# Antibody Fv variants against a Sphingomonadaceae thermonuclease family protein

The target was a thermonuclease family protein from Sphingomonadaceae, possibly a single domain of it.

Target sequence: MFSGVVRYVGDGDSLCIGPKGKPDRWVEVRLADFNAPELNERGGQRAKALLRQLAMGRRLVCTAGRRSYDRVVAACTRDGRAVGDELRRRGGTEGGR

Starting Fv, with heavy chain (HC) and light chain (LC) each numbered sequentially: VH: QVQLVQSGAEVKKPGSSVKVSCKASGGSLFTQKVSWVRQAPGQGLEWMGWIYAVVSQSNYAQKFQGRVIITADESSNTAYMELNSLKSEDTAVYYCAKLNLNFNLEIPVDGLTPDIIWGQGTMVTVSS VL: DIVLTQTPLSLPVSLGDQASISCRSSQSYVDDKGNTYLHWYLQKPGQSPKLLIYKVSNRASGVPDRFSGSGSGTDFTLKISRVEAEDLGVYFCSQIGGDGTETFGAGTKLELK

All structures and binding outcomes below were predicted by a model, and none was measured.

Variant 1. The edit was HC I107Q, in CDR-H3, where the isoleucine lay against target Y8 and W26. Computed binding went down from the starting design. The glutamine held no lasting contact, and the Fv shifted on the target. A polar amide was probably a poor substitute for a hydrocarbon beside these aromatic rings.

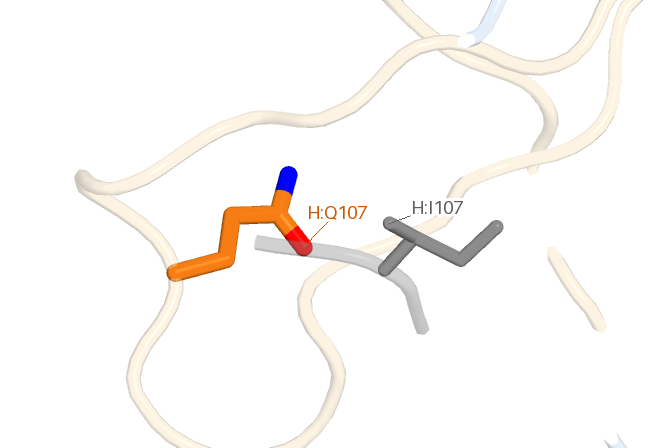
HC I107Q with the old binder laid onto the new pose, old side chain gray and new orange; target residues, blue in close-ups, are too distant to appear. Each close-up shows one of several predicted models, with close polar atoms joined by dashes; the text counts only contacts that most of the models share.

Variant 2. HC L101K, HC F103Y and LC N35D were made together. In CDR-H3, L101 had rested on target W26 and E28, and F103 on target D70; LC N35 only grazed target R71. The result was a large predicted loss. K101 formed salt bridges with target E28 and D70, Y103 reached target Y8, C16 and E28, and D35 found no steady partner. The pose moved and HC N104 lost its hydrogen bond to the target D70 backbone, so the new charge pairs may have come at the cost of the existing fit.

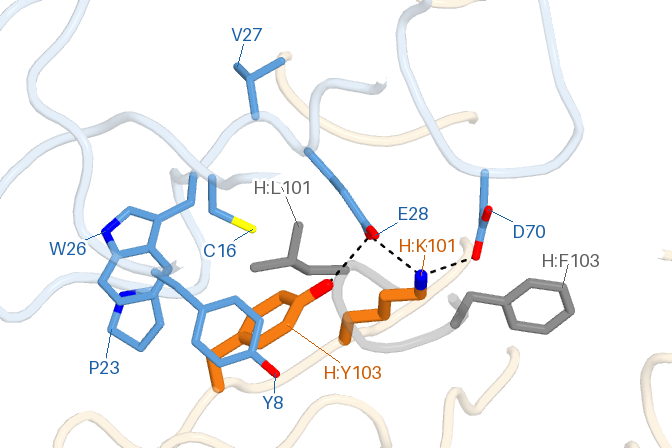
HC L101K and F103Y with target Y8, C16, W26, E28 and D70.

Variant 3. This combined HC S28Y, K33Q and D110E. In CDR-H1, S28 touched target R25 and K33 hydrogen-bonded to the target Y69 backbone, while D110 in CDR-H3 had no stable contact. Computed binding stayed about level, and the edits were not kept. Y28 still lay on R25, Q33 bonded to target R67 instead, and E110 remained free. Gains and losses may have cancelled.

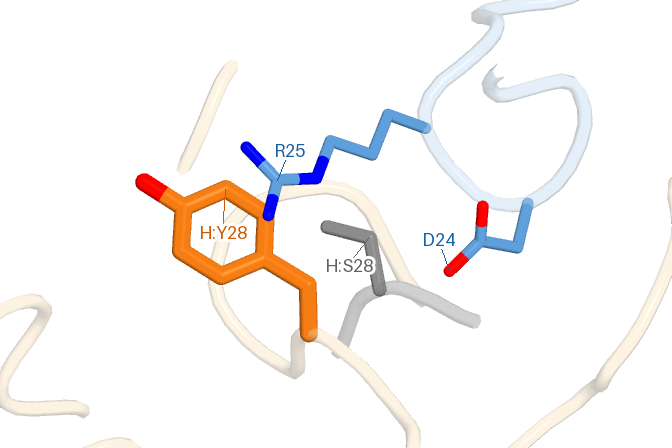
HC S28Y with target D24 and R25.

Variant 4. The edits were HC G27D, HC P108D and LC D32G. The G27 backbone had hydrogen-bonded to target D24, P108 had stacked on target Y8, and D32 in CDR-L1 had paired with target R30. Computed binding fell sharply, and the model could not place the Fv reliably. An acid beside D24, an acid against an aromatic ring and a lost salt bridge were all plausible causes.

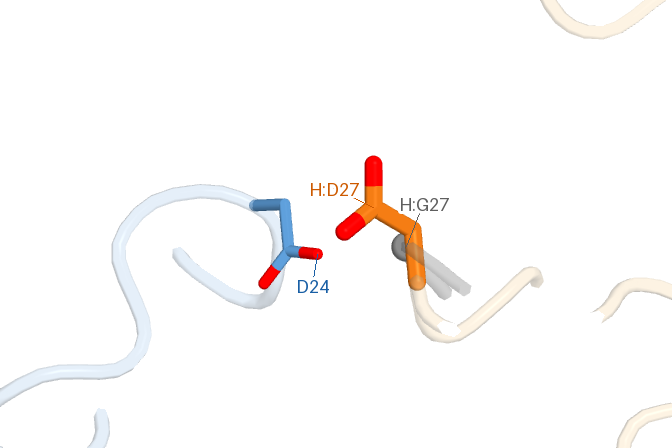
HC G27D near target D24, with the variant laid onto the earlier design's pose.

Variant 5. HC G27W and Q32N changed residues that hydrogen-bonded to target D24. They came with LC K33S, which replaced a CDR-L1 lysine that made salt bridges with target D13 and E38 and hydrogen bonds to target N35 and A36. A predicted loss followed. W27 merely brushed D24, the shorter N32 lost its hold, and S33 bonded to target R71 instead. Giving up the lysine's network probably hurt, though that edit was never tested alone.

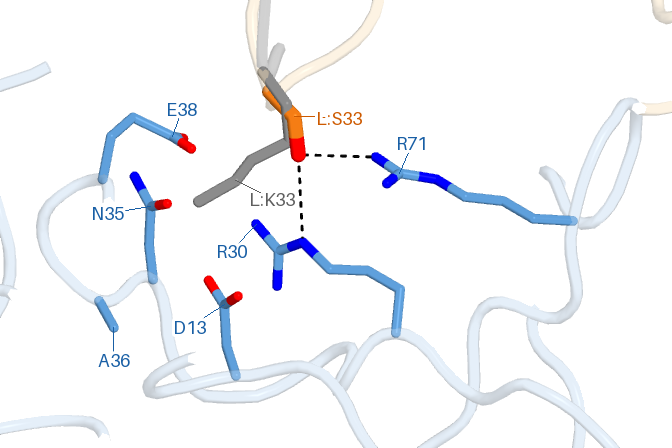
LC K33S with target D13, R30, N35, A36, E38 and R71.

Variant 6. HC T31S, HC F103G and LC G97L were combined. T31 had hydrogen-bonded to the target R25 backbone and touched target V27, F103 had leaned on target D70, and G97 in CDR-L3 had skimmed target Y69. Computed binding went up, making this the best design so far, and all three edits were carried forward. S31 lay against R25, G103 hardly touched the target, and L97 made no steady contact. HC Y52 and V55 now packed on target V27. Smaller side chains may have let the loops settle differently, but no single edit could be credited.

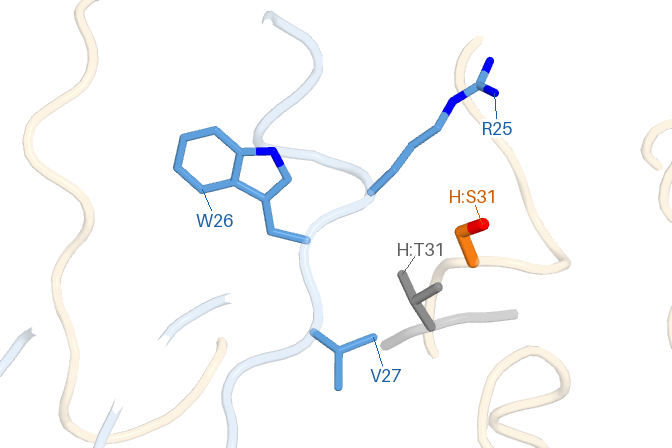
HC T31S with target R25, W26 and V27.

Variant 7. HC K33Q was tried alone on the new background, replacing the lysine bonded to the target Y69 backbone. The predicted loss was large, and no trustworthy pose emerged. A positive charge may have mattered this close to target D70. Since the same edit was tolerated in variant 3, any such need evidently depended on the surrounding residues.

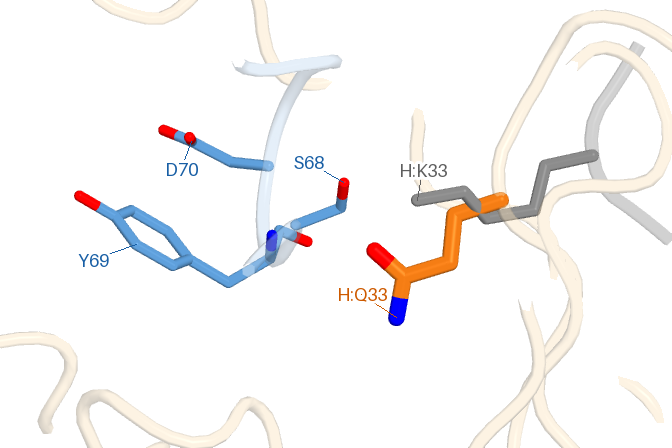
HC K33Q with target S68, Y69 and D70.

Variant 8. HC V55L lengthened a CDR-H2 side chain nestled among target F2, V27 and V72. Computed binding dropped steeply, leaving the Fv's placement uncertain. Leucine is also hydrophobic, so size or shape was the likely problem: this patch seemed to suit the compact valine.

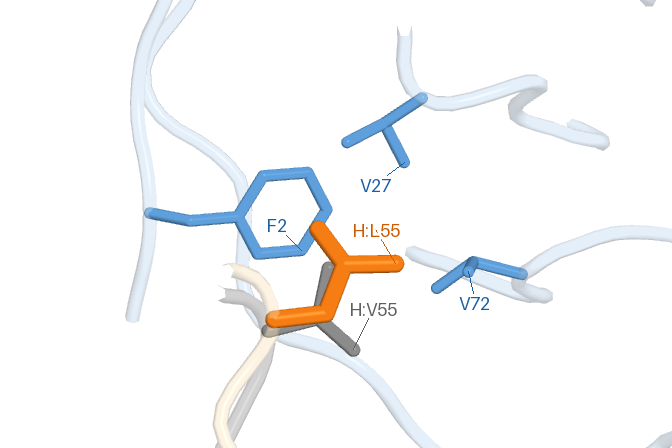
HC V55L with target F2, V27 and V72, the variant laid onto the earlier design's pose.

Variant 9. HC L99V shortened a residue at the base of CDR-H3 that by then only brushed target Y69. This brought a large predicted loss. The valine had no steady target contact, but losing so faint a touch did not explain the result. The leucine may have supported the loop's shape.

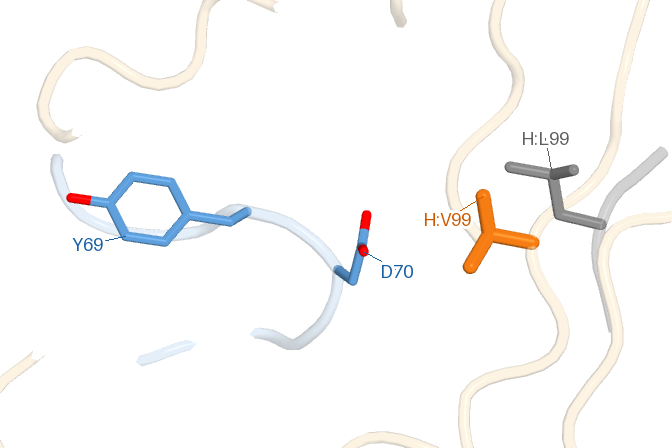
HC L99V with target Y69 and D70.

Variant 10. HC I116V trimmed a residue at the far end of CDR-H3 that had no regular contact with the target. Computed binding was essentially unchanged, and the edit was not retained. The valine also stayed clear of the target, consistent with a conservative change away from the interface.

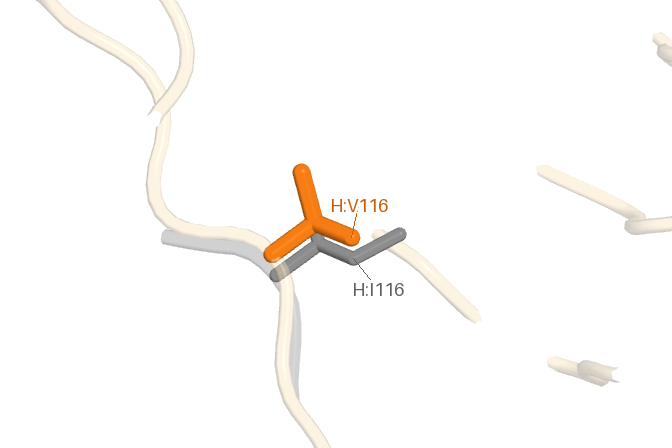
HC I116V, with no target residue near enough to draw.

Variant 11. LC L97Q replaced the CDR-L3 leucine introduced in variant 6, which had no stable target contact. It gave a predicted gain and was carried forward in the best design so far. The Q97 backbone hydrogen-bonded to the target Y69 backbone. HC K33 traded its bond to Y69 for a salt bridge with target D70, and the HC N104 and L105 backbones bonded to target E28. As the glutamine's own contact was through its backbone, the side chain probably acted indirectly on how the loops sat.

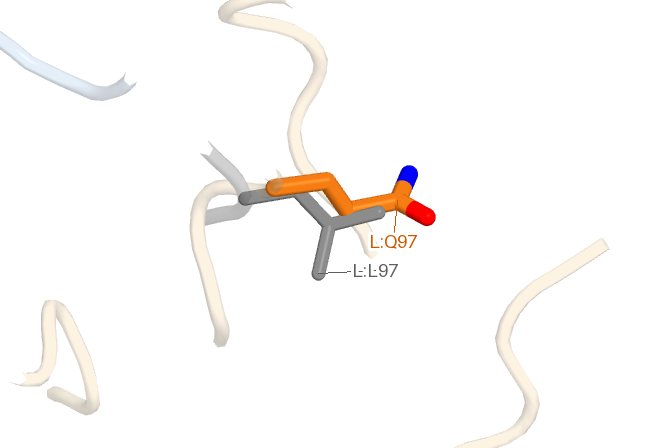
LC L97Q, with no target residue within drawing range.

Variant 12. HC I107D put an acid where the isoleucine now lightly touched target Y8, C16 and W26. Computed binding went far down, and the model found no dependable pose. As with glutamine in variant 1, a polar group probably suited this largely nonpolar surface badly, and a charge would be costlier still to shield from water.

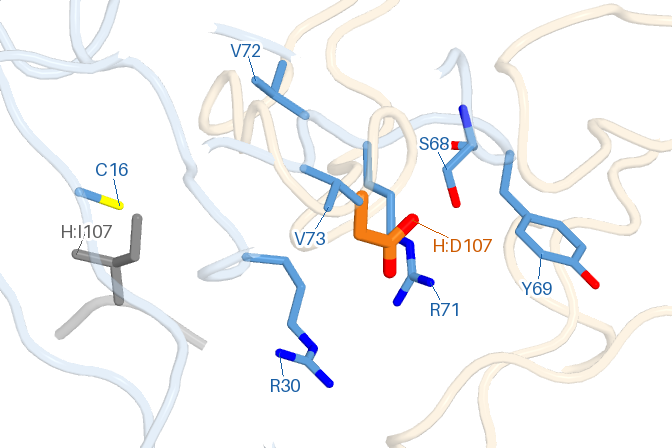
HC I107D, the variant laid onto the earlier design's pose, with target C16, R30, S68, Y69, R71, V72 and V73.

Variant 13. The edits were HC Y52F, HC N102K and LC G98P. Y52 in CDR-H2 had packed on target V27 and V72, N102 had touched target E28, and the G98 backbone had bonded to that of target Y69. The set produced a predicted loss. F52 lay on target D70 and V72, K102 had no steady partner, and P98 kept the backbone bond while adding packing on Y69. The pose shifted, separating HC V55 from V27 and breaking the HC N104 backbone bond to E28, which may have outweighed the added packing.

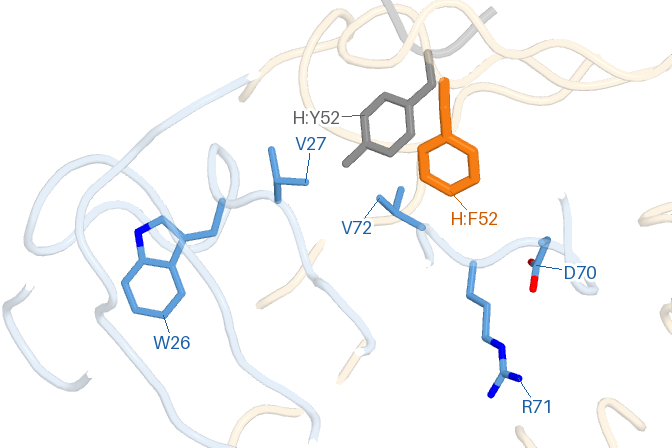
HC Y52F with target W26, V27, D70, R71 and V72.

Variant 14. HC V55Y and L105W came with LC Y29V. V55 sat among target F2, V27 and V72, L105 covered target Y8, G10, S14, L15 and E28, and Y29 just reached target Y69. Computed binding went down heavily, with no reliable pose. Crowding at either HC site was plausible and would agree with variant 8 for position 55, but the edits could not be separated.

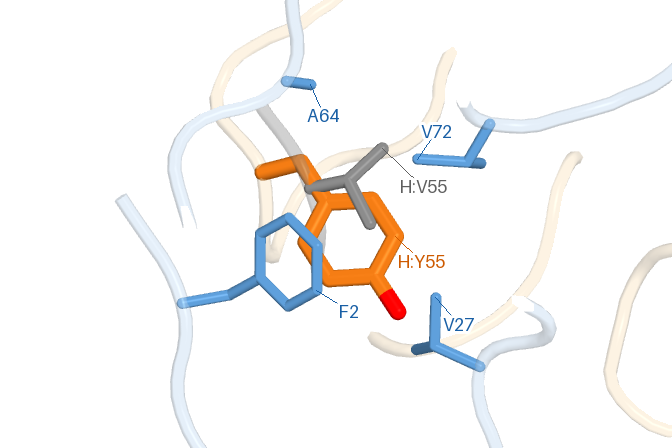
HC V55Y with target F2, V27, A64 and V72, the variant laid onto the earlier design's pose.

Variant 15. HC I107P replaced the isoleucine that grazed target Y8, C16 and W26. The outcome was a predicted loss. Proline kept only a faint touch on Y8, while the HC N104 and L105 backbone bonds to target E28 and the HC K33 salt bridge to target D70 disappeared. Nonpolar character alone was apparently insufficient, perhaps because proline constrained the loop.

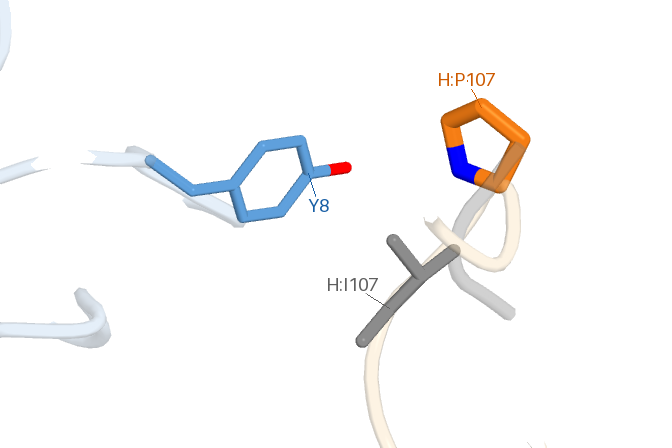
HC I107P near target Y8, with the old binder laid onto the new pose.

The best design overall was variant 11, carrying HC T31S, HC F103G and LC G97Q relative to the start. Its predicted gain over the starting design was large, and its interface was modelled with confidence.

Final sequence: VH: QVQLVQSGAEVKKPGSSVKVSCKASGGSLFSQKVSWVRQAPGQGLEWMGWIYAVVSQSNYAQKFQGRVIITADESSNTAYMELNSLKSEDTAVYYCAKLNLNGNLEIPVDGLTPDIIWGQGTMVTVSS VL: DIVLTQTPLSLPVSLGDQASISCRSSQSYVDDKGNTYLHWYLQKPGQSPKLLIYKVSNRASGVPDRFSGSGSGTDFTLKISRVEAEDLGVYFCSQIQGDGTETFGAGTKLELK

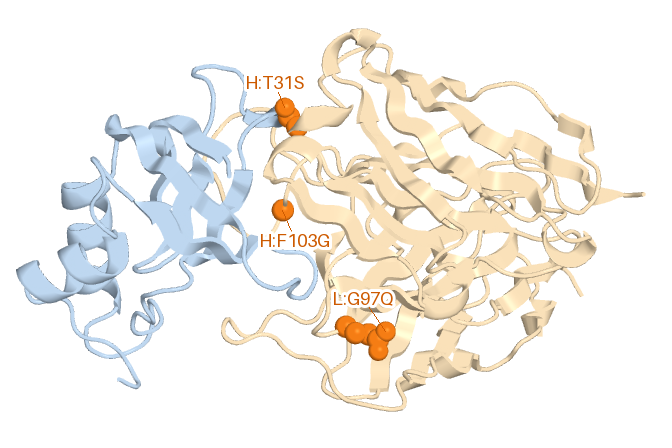
The whole final complex, target pale blue and binder pale orange, with side chains that differ from the start as orange spheres.

The predictions favored closely fitting nonpolar side chains on the target's strands. HC V55 and Y52 covered target V27 and V72, with V55 also reaching target F2, while HC L105 and P108 lay on target Y8. Isoleucine at HC 107 outperformed every replacement tried, and leucine at HC 99 outperformed valine, although both made little direct contact in the end.

Around the target's loops, the favored design paired charges: HC K33 with target D70, LC K33 with target D11, D13 and E38, and LC D31 and D32 with target R71, D32 also reaching target R30. Backbone hydrogen bonds tied LC V30, Q97 and G98 to target Y69, and HC N104 and L105 to target E28. Many of these roles were inferred from the models without an isolated edit.

The predictions argued against larger residues at HC 55, polar residues or proline at HC 107, shortening HC L99, and removing the HC K33 charge in the improved background. They also gave no support to adding salt bridges or packing when the pose shifted and established backbone bonds were lost.